Substitutions in a minibinder against a bacterial DUF1851 domain-containing protein

The surface that the binder covers on this bacterial DUF1851 domain-containing protein comprises an exposed strand and the helices and loops around it, where hydrophobic side chains lie among acidic ones. The binder, a 70-residue miniprotein, meets it with an extended N-terminal segment and one face of its second helix. All structures described here, and every gain, loss or absence of change in binding, are computed estimates and have not been measured.

Target sequence: MFFNENIVIEYSEDLYNDFIMQLGGKRFGHGLFNSFSKDNVKKWTEIVSEAYPEFQNLFKIFGYDWLGRCFGIDLRKSTYGNILMFEIGTNDVLEIPCTFDKFLNEEIPLYADACLAKSFFDEWMNNFGKSIVYGRCAGYKVPLFLGGEDIVNNLEDSDMEVYWSVLTQVKSKL

Starting binder sequence: LRLAVYFRKDVEGRRETVEEVFRLLAYFRGNPEEYEEAKADIKRKLRRGGFSEEEIREIIEEAERLLAEA

The predicted pose of the binder on its target:
């Protein structure tokens, strides 16, 4: 079980608040996935909104992964939609077709290879032997939207805020 | 407001995956450089979704067959 089974997680506004309150600000899987703390949600909403202004007020942020991708609940079509993955290194936003409860309880535990690039994370760990500390990620040295390769040698341990700030600046000039 | 596609083997059927790839590639029909860039990006996303290189080749080939027929 990737998350603690002692917490019953149901799809609702209460579920999001329960997740942030009980599991916020924590590293999971040696940094594979990291939840935002209650104190960080406002800041990271602003950071992601600056990078993706077309999504301003259209998501509810809850965590980030080892590649520095941020995850939020999609608010565009309903109060609680599917999961948005903000992939700053490609300048993409992806929709994972599951609800928040399914993401936490099924997608991550069963399909981490797809949603969190788990095989790529294992390769990173094998090559660098260093777990990723909370607030950091394996960020692209050359972002993929500028022709960087999607390989571990193009990754470096990076501060999340610096990584997002730099790539937001770079993508704004495209 | 465009979303990039999230692929996952074992959730979507092969036909649905091929149709999505077809739609993505069709958008760039007539622009060879952008078409090749889109195709490379689709392959990367399929790889992340758990598809093997053989499966990726088959999916791309079928989508391109559909394009030739359209």

In the starting model, binder L1 and L3 rest against target F55, A4 forms a backbone hydrogen bond with target V93, and Y6 and R8 reach target E107. From the second helix, binder R44, K45 and R48 form salt bridges with acidic target residues. Each variant is compared with its parent, the best design up to that point. Substitutions always refer to the binder.

1. With L1->S, T17->D and F28->Y, the predicted outlook for binding is positive. At the N-terminus, leucine packs against target E54 and F55, whereas serine gives up F55, stays against E54 and hydrogen-bonds to it. A hydroxyl is a reasonable partner for that carboxylate. Positions 17 and 28, in the first helix, have no lasting contact with the target before or after, but they may still contribute, so the gain cannot be assigned to serine alone. All three substitutions are carried forward.

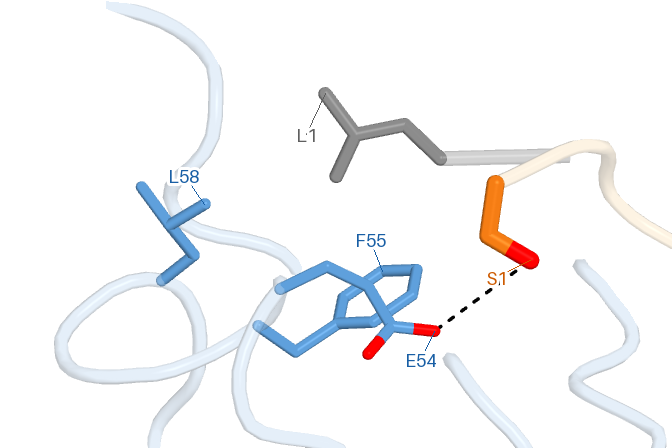
L1->S beside target E54, F55 and L58, with the old side chain in gray, the new one in orange and target residues in blue. Here and below, any dashes link polar atoms that lie close in one sampled model; the text follows the consensus of the predictions, so the two can differ.

2. Introducing E12->G, A40->K and F51->Y makes predicted binding stronger. Positions 12 and 51 lie in loops and position 40 in the second helix, and none holds a steady contact in either design. Binder S1 even loses its packing against target E54, so the contacts do not explain the gain. Removing a glutamate and adding a lysine makes the binder more positive, which might suit an acidic surface. This variant becomes the parent.

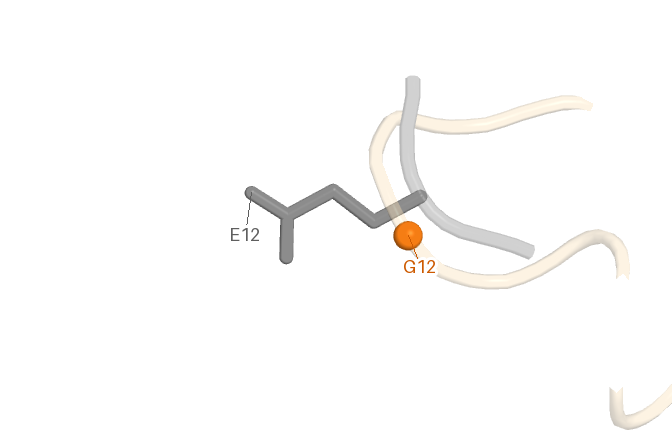
E12->G, with no target residue near enough to be drawn.

3. After D10->S and G13->S, modelled binding to the target improves. The loop residue D10 only grazes target Y111, and serine there has no persistent contact. Position 13, in the first helix, remains clear of the target. Binder R8 stops packing against target E107 but keeps the salt bridge. The loss of another negative charge, or a steadier helix without glycine, could account for a result that the contacts leave unexplained. Both serines pass into the parent.

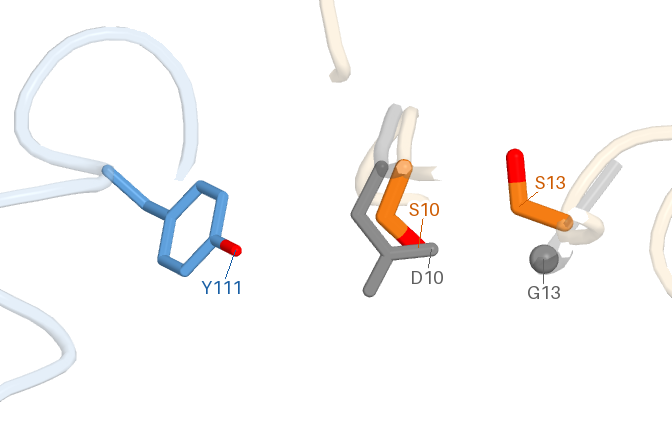
D10->S and G13->S, shown with target Y111.

4. According to the model, F7->L with R48->Y probably lowers affinity by a large margin. Binder R48, in the second helix, packs against target F120 and forms a salt bridge with D150. Tyrosine keeps F120, adds packing on A117 and a backbone hydrogen bond with A114, but offers D150 only a hydrogen bond. Binder R44 loses its own bridge to D150 as well, while R8 regains packing on target E107. In the N-terminal segment, leucine at 7 drops a marginal contact with target A114. The added contacts seem a poor exchange for charge pairing at D150, although F7->L may share responsibility. The parent is retained.

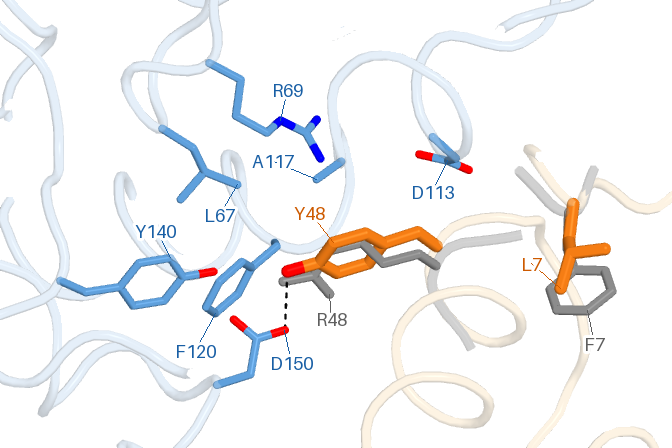
R48->Y and F7->L, with target residues including A117, F120, Y140 and D150.

5. For S1->L, R2->K and E20->T, the predicted effect on binding is about neutral. Serine at the N-terminus now only brushes target E54, and the restored leucine packs against E54, F55 and R76. Lysine at 2 makes a faint contact with target V93 where arginine had no steady one, and position 20 in the first helix stays out of contact. Since the extra packing brings no net benefit, position 1 appears tolerant, which also cautions against crediting serine for the gain in variant 1. The parent stays as it is.

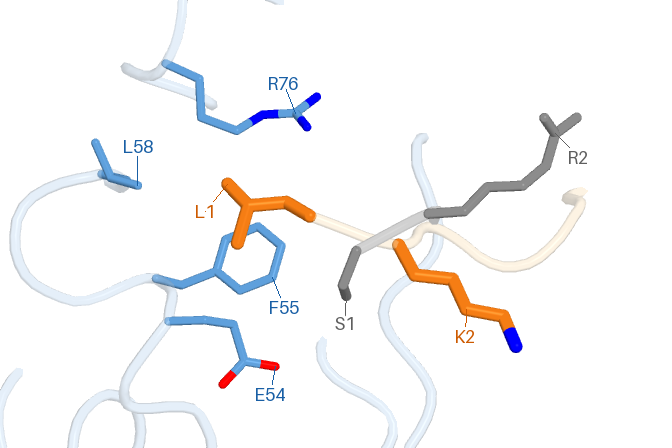
S1->L and R2->K near target E54, F55, L58 and R76.

6. If the binder acquires R8->E, R48->Q and G49->M, the complex is expected to be far less stable. No reliable pose emerges, so only the parent's contacts can guide interpretation. There, binder R8 pairs with target E107 and lies against Y111 and A114, and glutamate would put like charges together. Glutamine at 48 cannot form the salt bridge to target D150, and methionine adds bulk where the helical G49 skims target A114. Any of these could contribute, and none is kept.

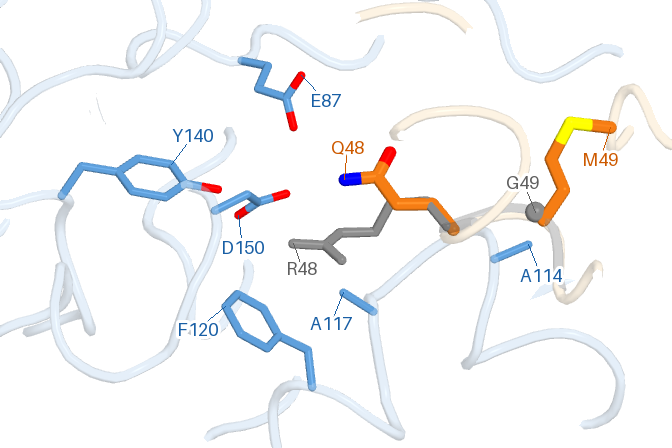
R48->Q and G49->M, with the variant overlaid on the parent's pose near target A114, A117, F120 and D150.

7. The combination Y6->R, A26->R and R48->A has a strongly negative predicted outlook, and the model cannot place the binder with confidence. In the parent, Y6 packs against target L94, I96, P97, A114 and C115, and hydrogen-bonds to E107 and the backbone of C115. Arginine would bring a flexible, charged chain into this largely hydrophobic site. Alanine at 48 is too short to reach target F120 and has no charge for D150, while position 26 in the first helix has no steady contact in the parent. Added positive charge evidently does not guarantee a gain. The variant is discarded.

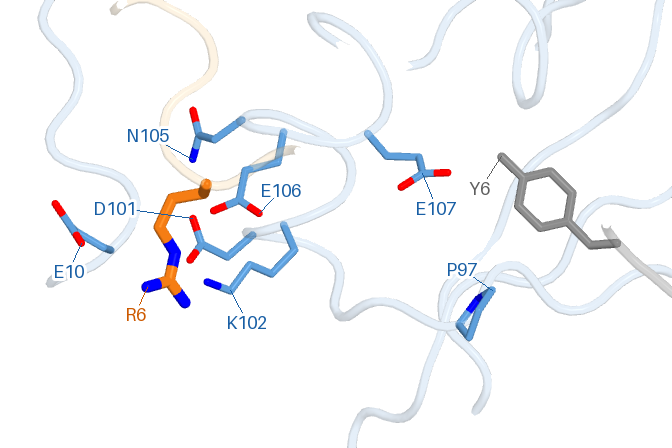
Y6->R, with the variant overlaid on the parent's pose, among target residues including P97, E106 and E107.

8. Together, V5->K and K45->G make computed binding much weaker. Position 5, in the N-terminal segment, just touches target L94 with either side chain. Glycine at 45 removes the salt bridge to target D92 and may also loosen the second helix. Binder R48 leaves target F120, gaining a salt bridge to E87 and a hydrogen bond to Y140. The lost D92 pairing is a plausible cause, especially as binder D41 places a like charge near that aspartate, but it is not tested alone. The parent is unchanged.

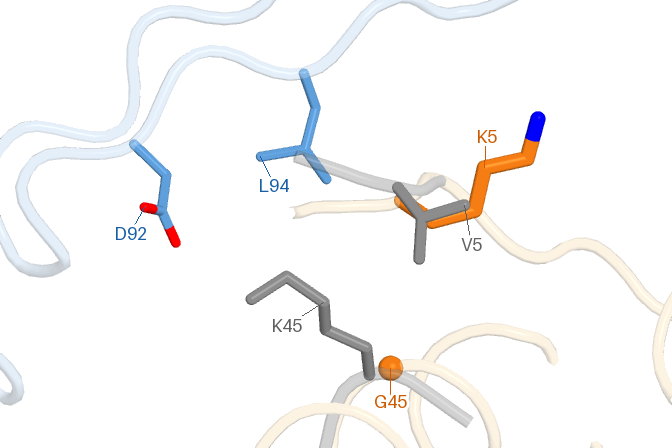
K45->G and V5->K beside target D92 and L94.

9. Following Y6->V and R8->H, predicted binding is greatly reduced, and no dependable pose is found. Valine is hydrophobic, but it lacks the reach of tyrosine across the target site from L94 to C115 and has no hydroxyl for hydrogen bonding. Histidine is shorter than arginine and mostly uncharged at neutral pH, making it an unlikely salt-bridge partner for target E107. Both substitutions thus plausibly weaken the same part of the N-terminal segment, and neither is adopted.

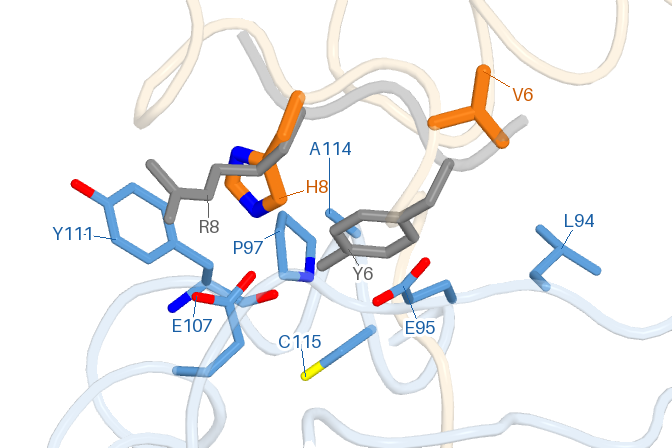
Y6->V and R8->H, with the variant overlaid on the parent's pose near target L94, P97, E107, Y111 and C115.

10. In the model, A4->R with K9->L probably causes a large drop in affinity. Arginine at 4 preserves the packing on target D92 and L94 and the backbone hydrogen bond with V93. Further along the segment, position 9 trades a glancing contact with target Y111 for one with D113. The pose shifts, however, and although binder Y6 gains packing on target E107, K45 loses its bridge to D92. A long, positive side chain at 4 may crowd that lysine, but K9->L could also matter. The parent stands.

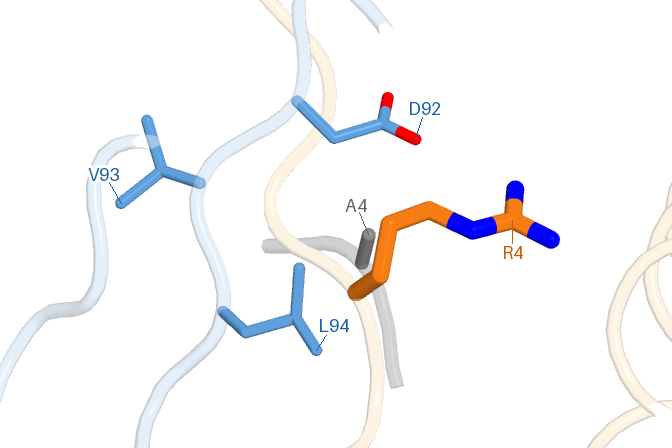
A4->R against target D92, V93 and L94.

11. With L3->Y, A4->K and G49->M, the predicted direction of binding is sharply downward, and the binder's placement is uncertain. In the parent, L3 fits among target F55, R76, V93 and E95, A4 lies against the target strand, and G49 is close to target A114. Each substitution enlarges a side chain next to the target, so crowding is a reasonable inference, though it cannot be localized. None of them is carried forward.

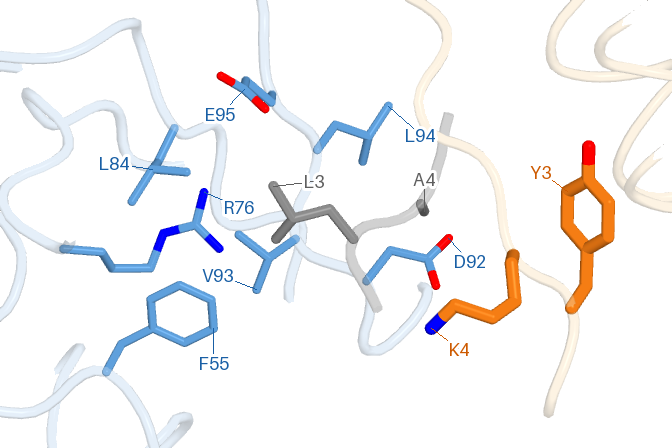
L3->Y and A4->K, with the variant overlaid on the parent's pose near target F55, R76 and D92 to E95.

12. Should the binder take on L3->A, Y6->M and R44->A, the modelled complex becomes much less stable. Of the leucine's contacts, alanine at 3 keeps only target V93. Methionine at 6 packs against target M85, L94, I96 and C115 and makes a backbone hydrogen bond with E95, but loses the tyrosine's hydrogen bonds. In the second helix, alanine at 44 gives up the salt bridges to target E87 and D150 and the packing on L144. The pose shifts, so that binder A4 leaves target D92 and L94, and R8 leaves Y111. New contacts from binder A4, V5 and R8 to target E95 and P97 apparently fail to compensate. The parent is kept.

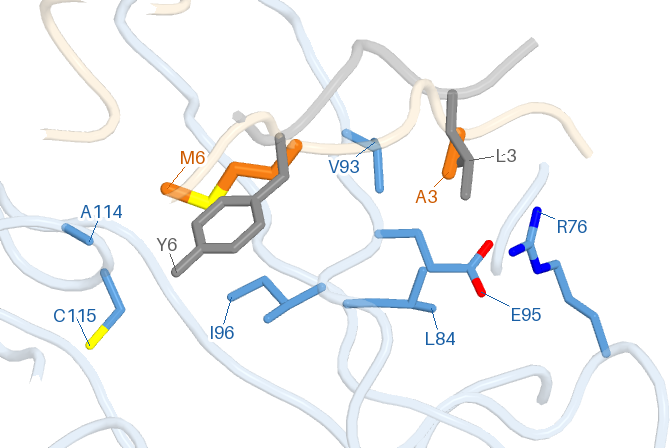
Y6->M and L3->A, with target residues including R76, V93, E95, I96 and C115.

13. For S1->D, F7->D and R48->K, the computed binding outlook is very unfavorable, with no trustworthy pose. Binder S1 and F7 only graze target E54 and A114 in the parent, but aspartates there would bring negative charge toward an acidic surface, position 1 being next to a glutamate. Lysine at 48 retains the charge needed for target D150, yet lacks the flat guanidinium group of arginine. Repulsion and an altered fit at 48 are both possible causes. The variant is set aside.

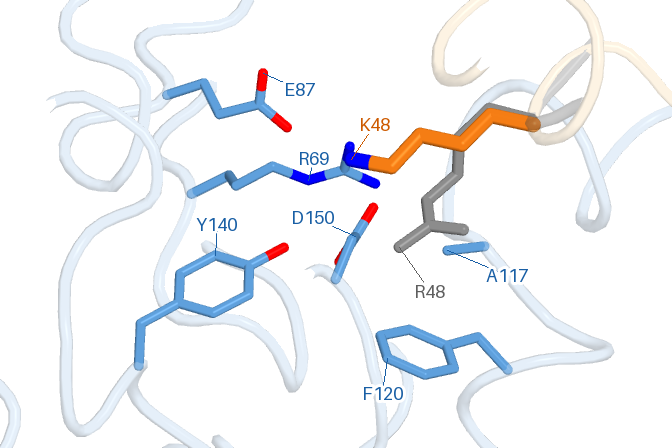
R48->K, with the variant overlaid on the parent's pose near target E87, A117, F120 and D150.

14. The substitutions L3->M, V5->I and R48->G make predicted binding far weaker. In a shifted pose, methionine at 3 leaves the site around target F55 and only brushes L94 and A114, while the light contact of position 5 moves from target L94 to P97. Glycine at 48 has no steady contact, and binder R44 also loses its bridge to target D150, as in variant 4. This suggests that R48 helps hold the second helix in place, although L3->M could equally drive the shift. The parent remains.

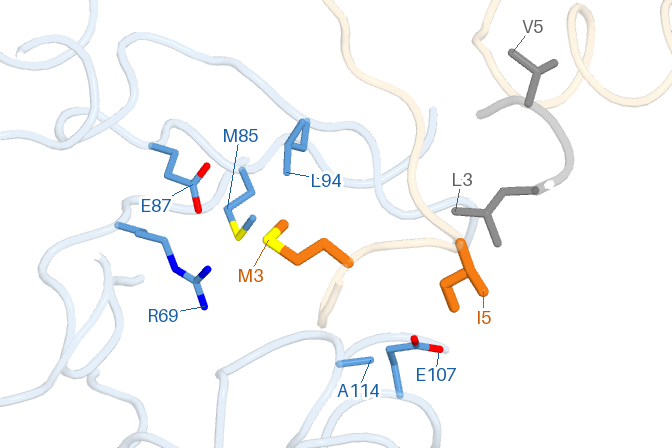
L3->M and V5->I, with the parent overlaid on the variant's pose near target M85, L94, E107 and A114.

15. After S1->Y, L3->Y and R48->K, modelled binding is substantially reduced. Tyrosine at 1 packs against target Y52, E54, F55 and V93, far more extensively than serine. Tyrosine at 3 keeps target F55 and hydrogen-bonds to R76, but no longer packs on V93 or E95. Lysine at 48 preserves the bridge to target D150 while moving from F120 to A117. Binder R2 gains a backbone hydrogen bond with target V93, and Y6 gains packing on M85. The contacts do not readily explain so large a loss, though the particular fits of L3 and R48 may matter more than the added packing. These substitutions are not retained.

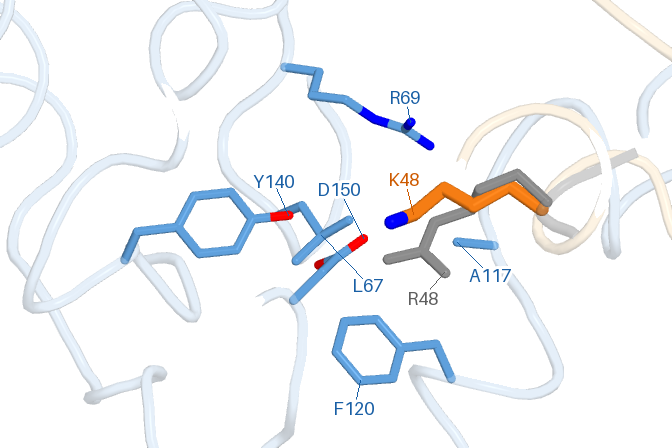
R48->K among target residues including A117, F120, Y140 and D150.

The best design overall is variant 3, which carries L1->S, D10->S, E12->G, G13->S, T17->D, F28->Y, A40->K and F51->Y. It has a confidently modelled interface and is predicted to bind far better than the starting design.

Final binder sequence: SRLAVYFRKSVGSRREDVEEVFRLLAYYRGNPEEYEEAKKDIKRKLRRGGYSEEEIREIIEEAERLLAEA

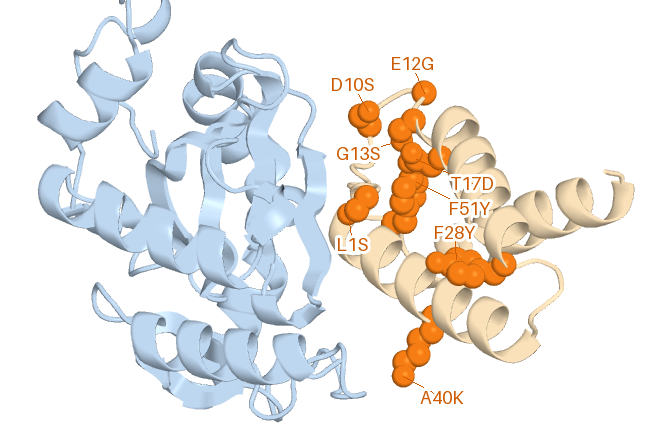
The final complex, with the target in pale blue, the binder in pale orange and side chains that differ from the start as orange spheres.

The predictions favor conserving the central contacts and making changes at the margins or away from the interface, though no substitution is tested singly. Along the N-terminal segment, they favor leucine at binder position 3 against target F55 and V93, a small residue at 4 where the backbone pairs with V93, tyrosine at 6 for both hydrophobic packing and hydrogen bonding, and arginine at 8 for target E107. In the second helix, they favor arginine at 44 for target E87 and D150, lysine at 45 for D92, and arginine at 48 for D150 and F120. Position 1 appears to accept serine or leucine. The changes to avoid, on this computed evidence, are removing those basic side chains, placing acidic ones at 1, 7 or 8, adding bulk at 4 or 49, and replacing L3, Y6 or R48, even with a residue that looks similar or makes more contacts.